# Substitutions in a minibinder against AF_0758

The target is the uncharacterized protein AF_0758 from Archaeoglobus fulgidus.

Target sequence: NTMTEDMKRSVMSQSLEQSFKKIQYIIHSVSFGEVPSQAVEIELQGGTLTLDKSDPEFIVAFVNYTETNPSNLPCGRVPNSVPLCINLSTGRLYTACTHTGYNFSACTLNHTIGKIVYRYKDWFLTLEAGSVFSKYSNQDYSKLLYEPRILYNATLSTPGKRFLVMTIPLLDGELSIGGSGRFRFVLNEGNSNVSLISVSNLGQDFNDAYVILRGTENKDAWCRFFERSGDVFNTTLDDTKTSYRRCSNSENAMASIKLSNVHEIIVIFRQVLFST

Starting binder sequence: SDRYEIRVRTNDPWLARLIALEIQFLAYQMGYEVTIVLEGDEVRIRFRGDPDELEEFLDAIRYIAQRFADRHAWYIGKPTPEITVTVHTEDS

Predicted complex (target, then binder):
């Protein structure tokens, strides 16, 4: 009965989506130390839930388009950053740089942040960078279900300057469960407290900043989120919708956004550990 | 609907940034459109709604701000900074 199966799939998907929303909130609660540990119970309904620590990579880069040697950049202004060359087309990082094509000197901060993936047949739910996505294998796009913790609708009080605050969970530990029935895992506070505090007047030392998510199966949904969040990046105050520039969709499973006219960027990476 | 400006004074500029992020997310979850302005240690939230919506939003904001202030103070080993929430109304 096709109608009955459609109802079962709908109830299953709603249940799993709500479970992922709960996991998202627990990750936040644990990452900010509201509780040191919290158990989660989940009904997997025949699917699998795994932690993949190899992807994606989250990159923040403050780029100087004319400096040919990254070591000459004042990366001390970008705490915890490393002077590297970045290919803006692929998101790849190198120690040597040229200012041809898409290769530029930058002060960079990057982490492999991991993801958890639920799979049932052709349906995937992914939690990565604090966001939850739904995708079917027969579709070219993903659906963003629950947004990341990125402050994107705010300004500093002084002359219309904008700021961006992001909290990105680093997912580590062990998680590999699957089957029918009720399963339990634990989320624990990690020990990683990485912060990046950006600087004012980017045009004096850096031309632009970029936020890049590389190695994601959800690049189209990330790109739509970044573009929708473009109002946070001062498109209204700058009087042009193109001042921060469009999200870049690369063929290499990458989403990126150029940030112009942002006064302050704060990124907090907080480790969260999965155990069973 | 009326225009309100909610002001959250945190007495800690770092805490203000964290609370601003949490209020942004809270507003999204409650279905409210807000504009957030950060001035030093104060978060200013511009909100349009009716008095019942304002009361609900204020209660949630007070709860969240206090929770994050307590946790921040715990992390840094200092007394919880005083959090003050005030509301300013503008004629529509």
């Amino acid at each position: 009965n096709t109608m009955t199966e459609d109802m079962k799939r709908s109830v299953m998907s709603q249940s799993l989506e709500q479970s992922f929303k709960k996991i998202q909130y627990i990750i936040h609660s644990v990452s900010f130390g509201e509780v040191p540990s919290q158990a989660v119970e989940i009904e997997l309904q025949g699917g699998t839930l795994t932690l993949d620590k190899s992807d994606p990579e989250f990159i923040v880069a403050f780029v100087n388009y004319t400096e040919t040697n990254p070591s000459n950049l004042p990366c001390g202004r970008v705490p915890n950053s490393v002077p590297l060359c970045i290919n803006l087309s692929t998101g790849r990082l190198y120690t040597a740089c040229t200012h041809t094509g898409y290769n530029f000197s930058a002060c960079t901060l990057n982490h492999t942040i991991g993801k958890i993936v639920y799979r049932y047949k052709d349906w995937f739910l992914t939690l990565e960078a604090g966001s939850v996505f739904s995708k079917y294998s027969n579709q070219d796009y993903s659906k963003l279900l629950y947004e990341p913790r990125i402050l994107y609708n705010a300004t500093l009080s002084t002359p219309g300057k904008r700021f961006l605050v992001m909290t990105i969970p680093l997912l580590d530990g062990e998680l590999s469960i699957g089957g029918s029935g009720r399963f339990r895992f634990v989320l624990n506070e990690g020990n990683s407290n990485v912060s990046l505090i950006s600087v004012s007047n980017l045009g004096q030392d850096f031309n632009d900043a970029y936020v890049i998510l590389r190695g994601t199966e959800n690049k189209d949904a990330w790109c739509r989120f970044f573009e929708r969040s473009g109002d946070v990046f001062n498109t209204t105050l700058d009087d042009t919708k193109t001042s921060y520039r469009r999200c870049s969709n690369s063929e290499n499973a990458m989403a990126s956004i150029k940030l112009s006219n942002v006064h302050e960027i704060i990124v907090i990476f907080r480790q969260v550990l999965f155990s069973t | 609907s009326d225009r309100y400006e909610i002001r959250v004074r945190t007495n800690d500029p770092w805490l203000a940034r964290l609370i601003a992020l949490e209020i942004q997310f809270l507003a999204y979850q409650m279905g409210y459109e807000v504009t957030i302005v950060l001035e030093g240690d104060e978060v200013r939230i511009r909100f349009r709604g009716d008095p019942d919506e304002l009361e609900e939003f204020l209660d949630a904001i007070r709860y969240i701000a206090q929770r994050f202030a307590d946790r921040h103070a715990w992390y840094i080993g200092k007394p919880t900074p005083e959090i003050t929430v005030t509301v300013h109304t503008e004629d529509s």

Every structure and every change in binding described here comes from computation, and none has been checked by experiment.

## Phe25→Trp

The binder with Phe25→Trp is predicted to be a comparable hit to the starting design, which stays as the baseline. Position 25 is in the binder's first helix, and tryptophan puts a larger aromatic ring there. Neither version can be placed reliably on the target, so there are no contacts to compare.

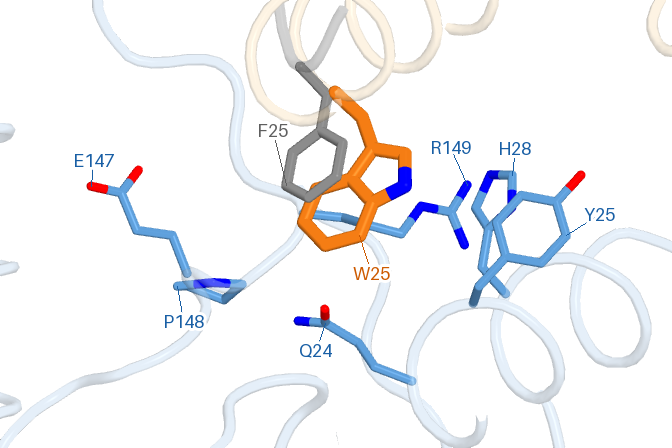
Phe25→Trp, with the old side chain in gray, the new one in orange, and target residues including Gln24, His28, Pro148 and Arg149 in blue. The close-ups each come from a single predicted structure, whose polar contacts are dashed; some don't hold up in repeat predictions, and the text doesn't count them.

## Val34→Ser

As a result of Val34→Ser, predicted affinity is neither gained nor lost. This substitution trades a branched hydrophobic side chain in a binder loop for a small polar one. How the binder sits on the target remains uncertain, and the baseline is unchanged.

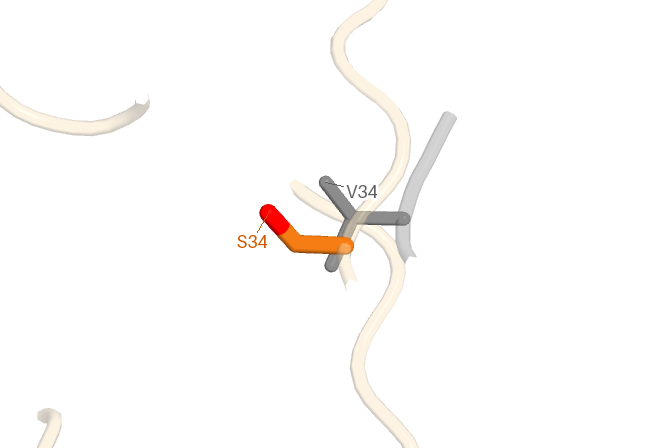
Val34→Ser, with no target residue near enough to be drawn.

## Phe25→Tyr

For Phe25→Tyr, the computed call is better, and this mutant becomes the baseline. The binder now takes a well-defined position on the target. Its Tyr25 hydrogen-bonds to target Gln24 and to the backbone of target Glu147, while the ring rests against target Pro148 and Arg149.

Tyrosine differs from phenylalanine only by a hydroxyl. Since tryptophan made no difference, the likely explanation is that this site suits a ring with a polar tip, and that extra aromatic surface is not enough.

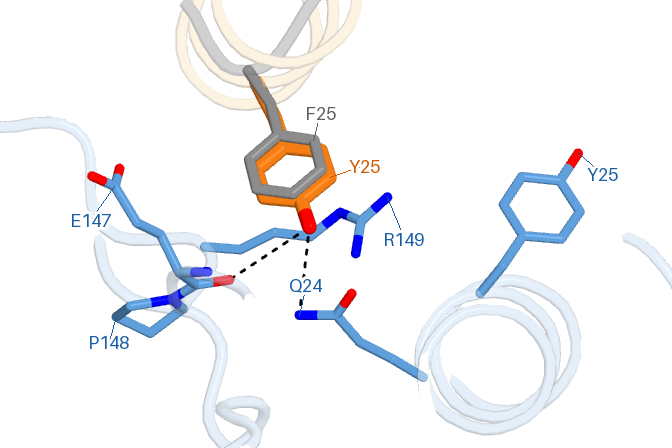
Phe25→Tyr beside target Gln24, Tyr25, Glu147, Pro148 and Arg149.

## Ala20→Ile

The binder with Ala20→Ile is a far weaker predicted hit than the baseline. Ala20, in the first helix, lies against target Phe163, and with isoleucine there the complex is no longer convincingly modelled. A methyl group probably fits where a bulky, branched side chain would push the helix away. Alanine stays.

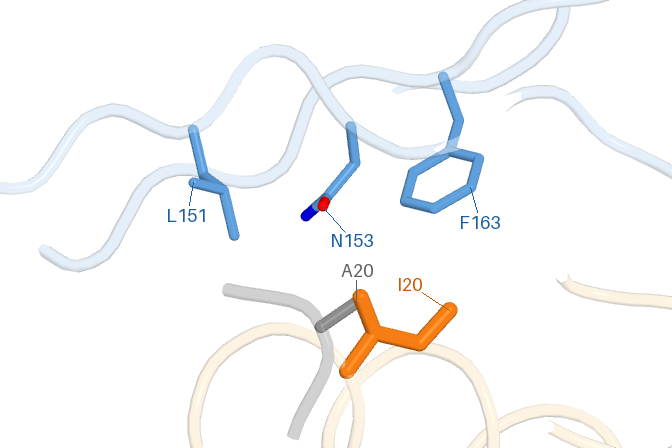
Ala20→Ile with target Leu151, Asn153 and Phe163.

## Tyr28→Trp

With Tyr28→Trp, much of the predicted affinity is lost. Tyr28, further along the first helix, leans on target Glu147 and hydrogen-bonds to its backbone. The mutant has no dependable binding mode. Tryptophan can also donate a hydrogen bond, but from a different point on a wider ring, so it plausibly cannot reproduce that geometry. The baseline keeps Tyr28.

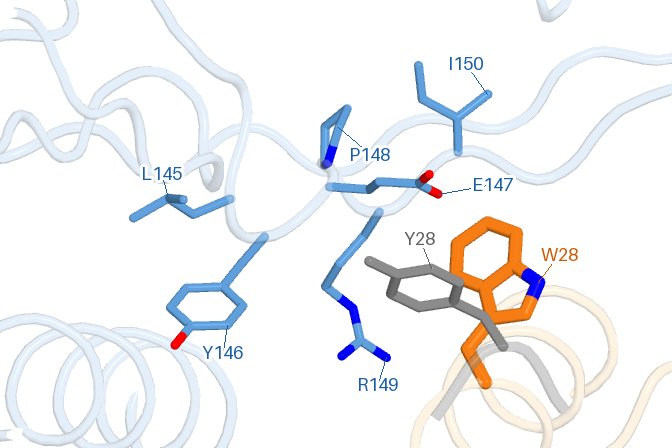
Tyr28→Trp next to the target segment from Leu145 to Ile150.

## Arg17→His

Arg17→His gets a computed call of far worse, and is dropped. In the baseline, Arg17 reaches from the first helix to form a salt bridge with target Glu264 and to lie against target Ile266. Histidine is shorter and mostly uncharged at neutral pH, so it probably supplies neither the reach nor the charge. The mutant's placement on the target is unresolved.

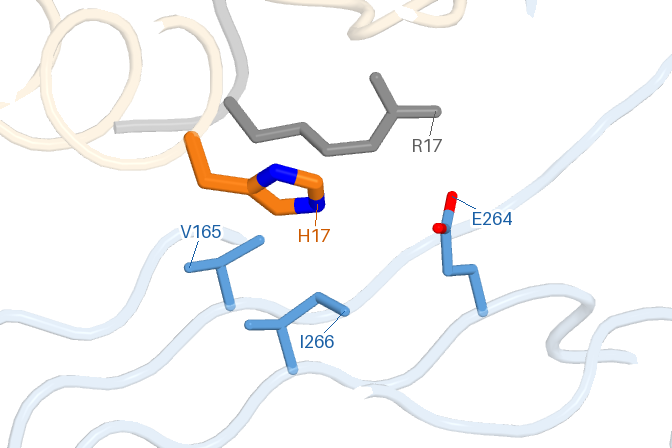
Arg17→His with target Val165, Glu264 and Ile266.

## Leu38→Ile/Asp70→Lys

The binder with Leu38→Ile/Asp70→Lys is predicted to be a slightly stronger hit, and both substitutions enter the baseline. Position 38 is on the binder's second strand, whose backbone hydrogen-bonds to the backbone of target Thr155 and Ser157. Isoleucine preserves that pairing and the contact with target Phe163, but gives up leucine's contact with target Leu156. Position 70, in the second helix, has no persistent target contact before or after.

Elsewhere, binder Tyr75 comes to rest on target Arg270, while binder Ala20 leaves target Phe163 and binder Arg67 loses its salt bridge to target Glu34. This mixed exchange does not clearly explain the small gain, and neither substitution can be credited alone.

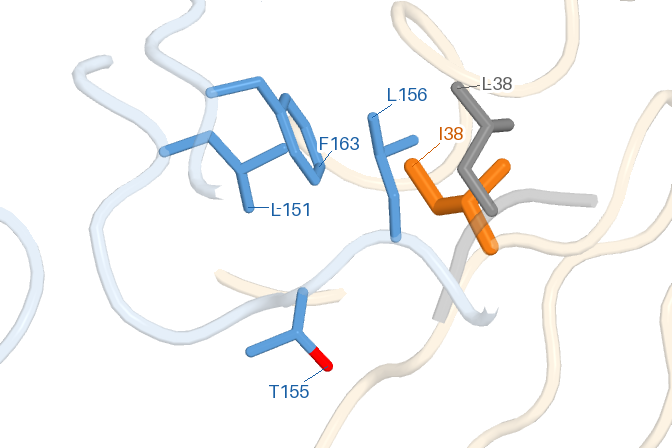
Leu38→Ile among target Leu151, Thr155, Leu156 and Phe163.

## His72→Gln

After His72→Gln, modelled affinity is essentially unchanged, so the baseline keeps histidine. His72, in the second helix, makes no lasting contact with the target. Glutamine touches target Phe32 and hydrogen-bonds to its backbone and to target Arg270. Other contacts appear too, including binder Val37 against target Thr155, but binder Tyr75 loses its packing on target Arg270.

New contacts need not add up to a predicted benefit. One possible reason is that polar groups must give up hydrogen bonds to water in order to make them with a protein.

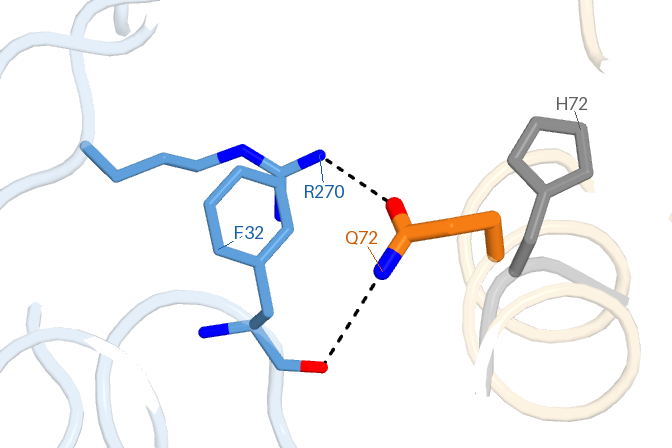
His72→Gln with target Phe32 and Arg270.

## Arg17→Tyr/Ile38→Leu

The prediction for Arg17→Tyr/Ile38→Leu is far worse, and neither is kept. Tyrosine cannot replace the salt bridge from binder Arg17 to target Glu264, and no trustworthy arrangement of the complex emerges. Leucine at position 38 was compatible with a defined interface in an earlier baseline, so position 17 is the likelier cause, in agreement with the histidine mutant there.

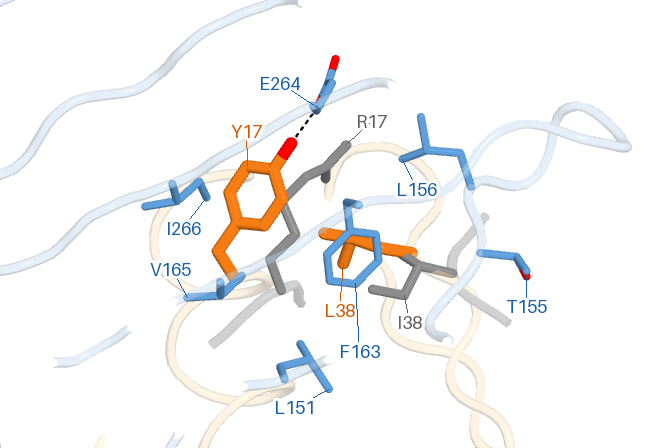
Arg17→Tyr and Ile38→Leu, with target residues including Leu156, Phe163, Glu264 and Ile266.

## Glu22→Lys/Ile38→Leu

The binder with Glu22→Lys/Ile38→Leu is expected to be a much weaker hit, and the baseline stands. Glu22, in the first helix, sits against target His28 and hydrogen-bonds to it. Lysine reverses the charge and replaces a hydrogen-bond acceptor with a donor. That may be why the mutant lacks a clear docking position, although the accompanying strand substitution prevents a clean assignment.

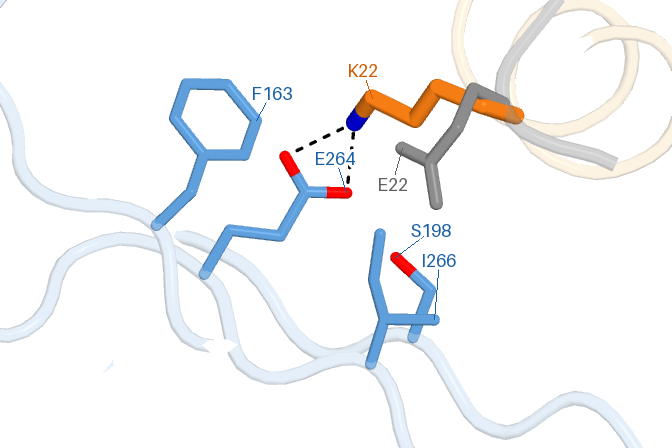
Glu22→Lys, with the old binder laid onto the new pose and target Phe163, Ser198, Glu264 and Ile266 drawn.

## Gln24→Glu/Ile38→Leu

As a result of Gln24→Glu/Ile38→Leu, predicted affinity falls steeply, and the pair is set aside. Binder Gln24, in the first helix, hydrogen-bonds to the backbone of target Ile150 and Tyr152 and nestles against target Leu151 and Tyr152. The mutant cannot be positioned with confidence.

Glutamate has nearly the same shape as glutamine, but it carries a charge and cannot donate to a backbone carbonyl. Loss of the amide is a reasonable explanation, though it is not tested separately from Ile38→Leu.

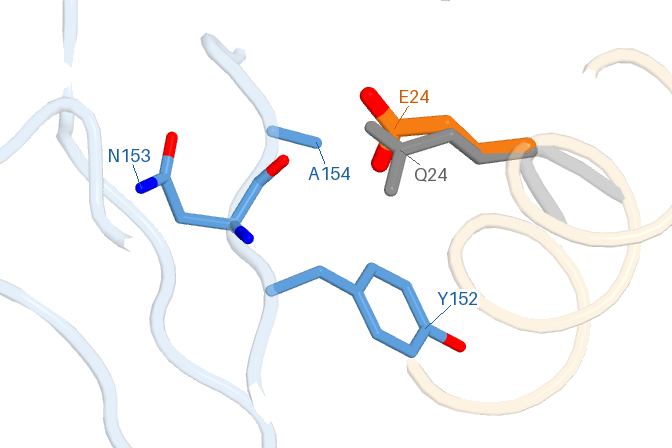
Gln24→Glu near target Tyr152, Asn153 and Ala154, with the old binder superposed on the new pose.

## Arg17→Asn/Ile36→Lys

For Arg17→Asn/Ile36→Lys, the computed call is far worse, leaving the baseline as it is. Asparagine is short and neutral, a poor stand-in for arginine opposite target Glu264. Binder Ile36, on the second strand, pairs its backbone with target Asn153 and Thr155 and touches target Ala154 as well. Lysine could keep the backbone bonds, but it brings a charge and favors strands less than isoleucine does. Either substitution, or both, could account for the ill-defined complex.

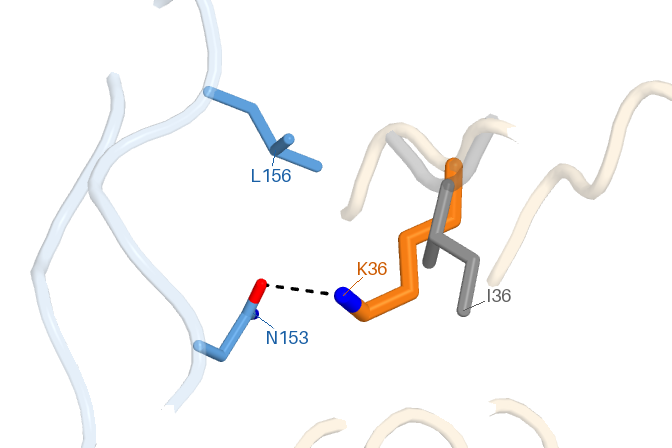
Ile36→Lys with target Asn153 and Leu156, the old binder overlaid on the new pose.

## His72→Leu/Ile76→Leu

The binder with His72→Leu/Ile76→Leu is a far stronger predicted hit and becomes the baseline. Both positions are in the second helix. Leu72 settles against target Phe32, which histidine did not steadily touch, while position 76 has no consistent target contact with either side chain.

The rest of the interface adjusts. Binder Trp14 trades contact with target Leu196 for target Glu264, binder Gln24 packs against target Asn153, and binder Ile38 reaches target Leu156. Binder Tyr25 loses its hydrogen bond to the backbone of target Glu147.

Glutamine at position 72 also touched target Phe32 without a predicted benefit, so it may be a nonpolar partner that this ring needs. Still, Leu76 could contribute through helix stability or packing, and the two effects are not separated.

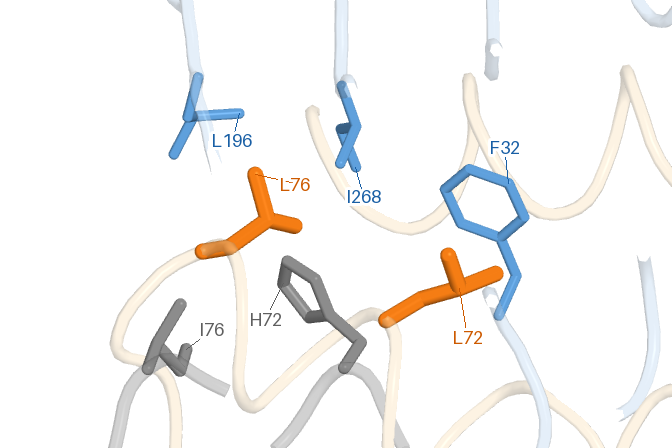
His72→Leu and Ile76→Leu with target Phe32, Leu196 and Ile268, the old binder laid onto the new pose.

## Leu21→Phe/Phe68→Asn

With Leu21→Phe/Phe68→Asn, computed affinity drops sharply, and neither is carried forward. Leu21, in the first helix, is surrounded by target Arg149, Ile150, Leu151, Val165 and Met166. Phe68, in the second helix, covers target His28, Ser29, Phe32 and Gly33. The mutant yields no credible fit to the target. Phenylalanine may crowd the first site and asparagine may leave the second poorly covered, but their shares are unknown.

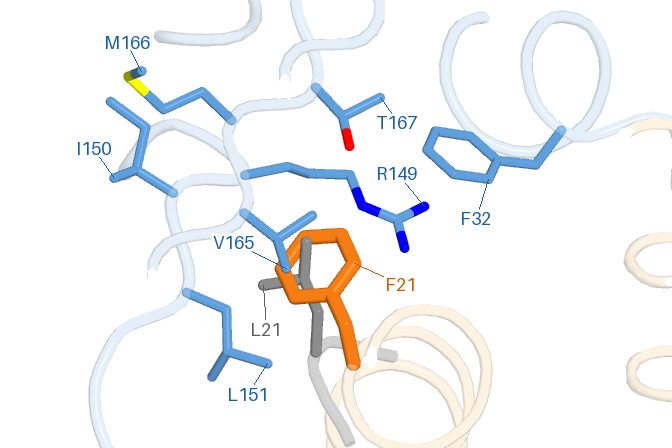
Leu21→Phe with target residues including Arg149, Ile150, Leu151, Val165 and Met166.

## The final design and what the target wants

The best design carries Phe25→Tyr/Leu38→Ile/Asp70→Lys/His72→Leu/Ile76→Leu. It is predicted to bind far better than the start, with a confidently modelled interface.

Final binder sequence: SDRYEIRVRTNDPWLARLIALEIQYLAYQMGYEVTIVIEGDEVRIRFRGDPDELEEFLDAIRYIAQRFAKRLAWYLGKPTPEITVTVHTEDS

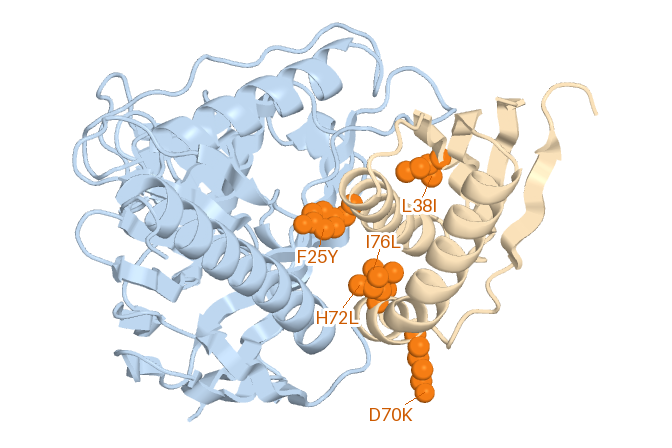
The whole final complex, with the target in pale blue, the binder in pale orange and the side chains that differ from the start as orange spheres.

Along the binder's first helix, the predictions favor closely matched polar groups: a long, positive Arg17 for target Glu264, an acceptor at Glu22 for target His28, and an amide at Gln24 for the target backbone around Ile150 to Asn153. They favor tyrosine at binder positions 25 and 28, where it combines ring packing with hydrogen bonding. Between these residues, a small Ala20 and an aliphatic Leu21 fit against target Leu151, while binder Trp14 and Leu18 cover target Ile266.

On the second strand, the favored design pairs its backbone with target Thr155 and Ser157 and has hydrophobic side chains at positions 36 and 38. From the second helix, Phe68, Leu72 and Tyr75 gather nonpolar surface around target Phe32, with binder Arg71 forming a salt bridge to target Glu189.

The clearest things to avoid, according to the single substitutions, are a bulky residue at binder position 20, tryptophan at 28 and the loss of arginine at 17. With less certainty, because they were tried only in pairs, the predictions also disfavor lysine at 22 or 36, glutamate at 24, phenylalanine at 21 and a small polar residue at 68.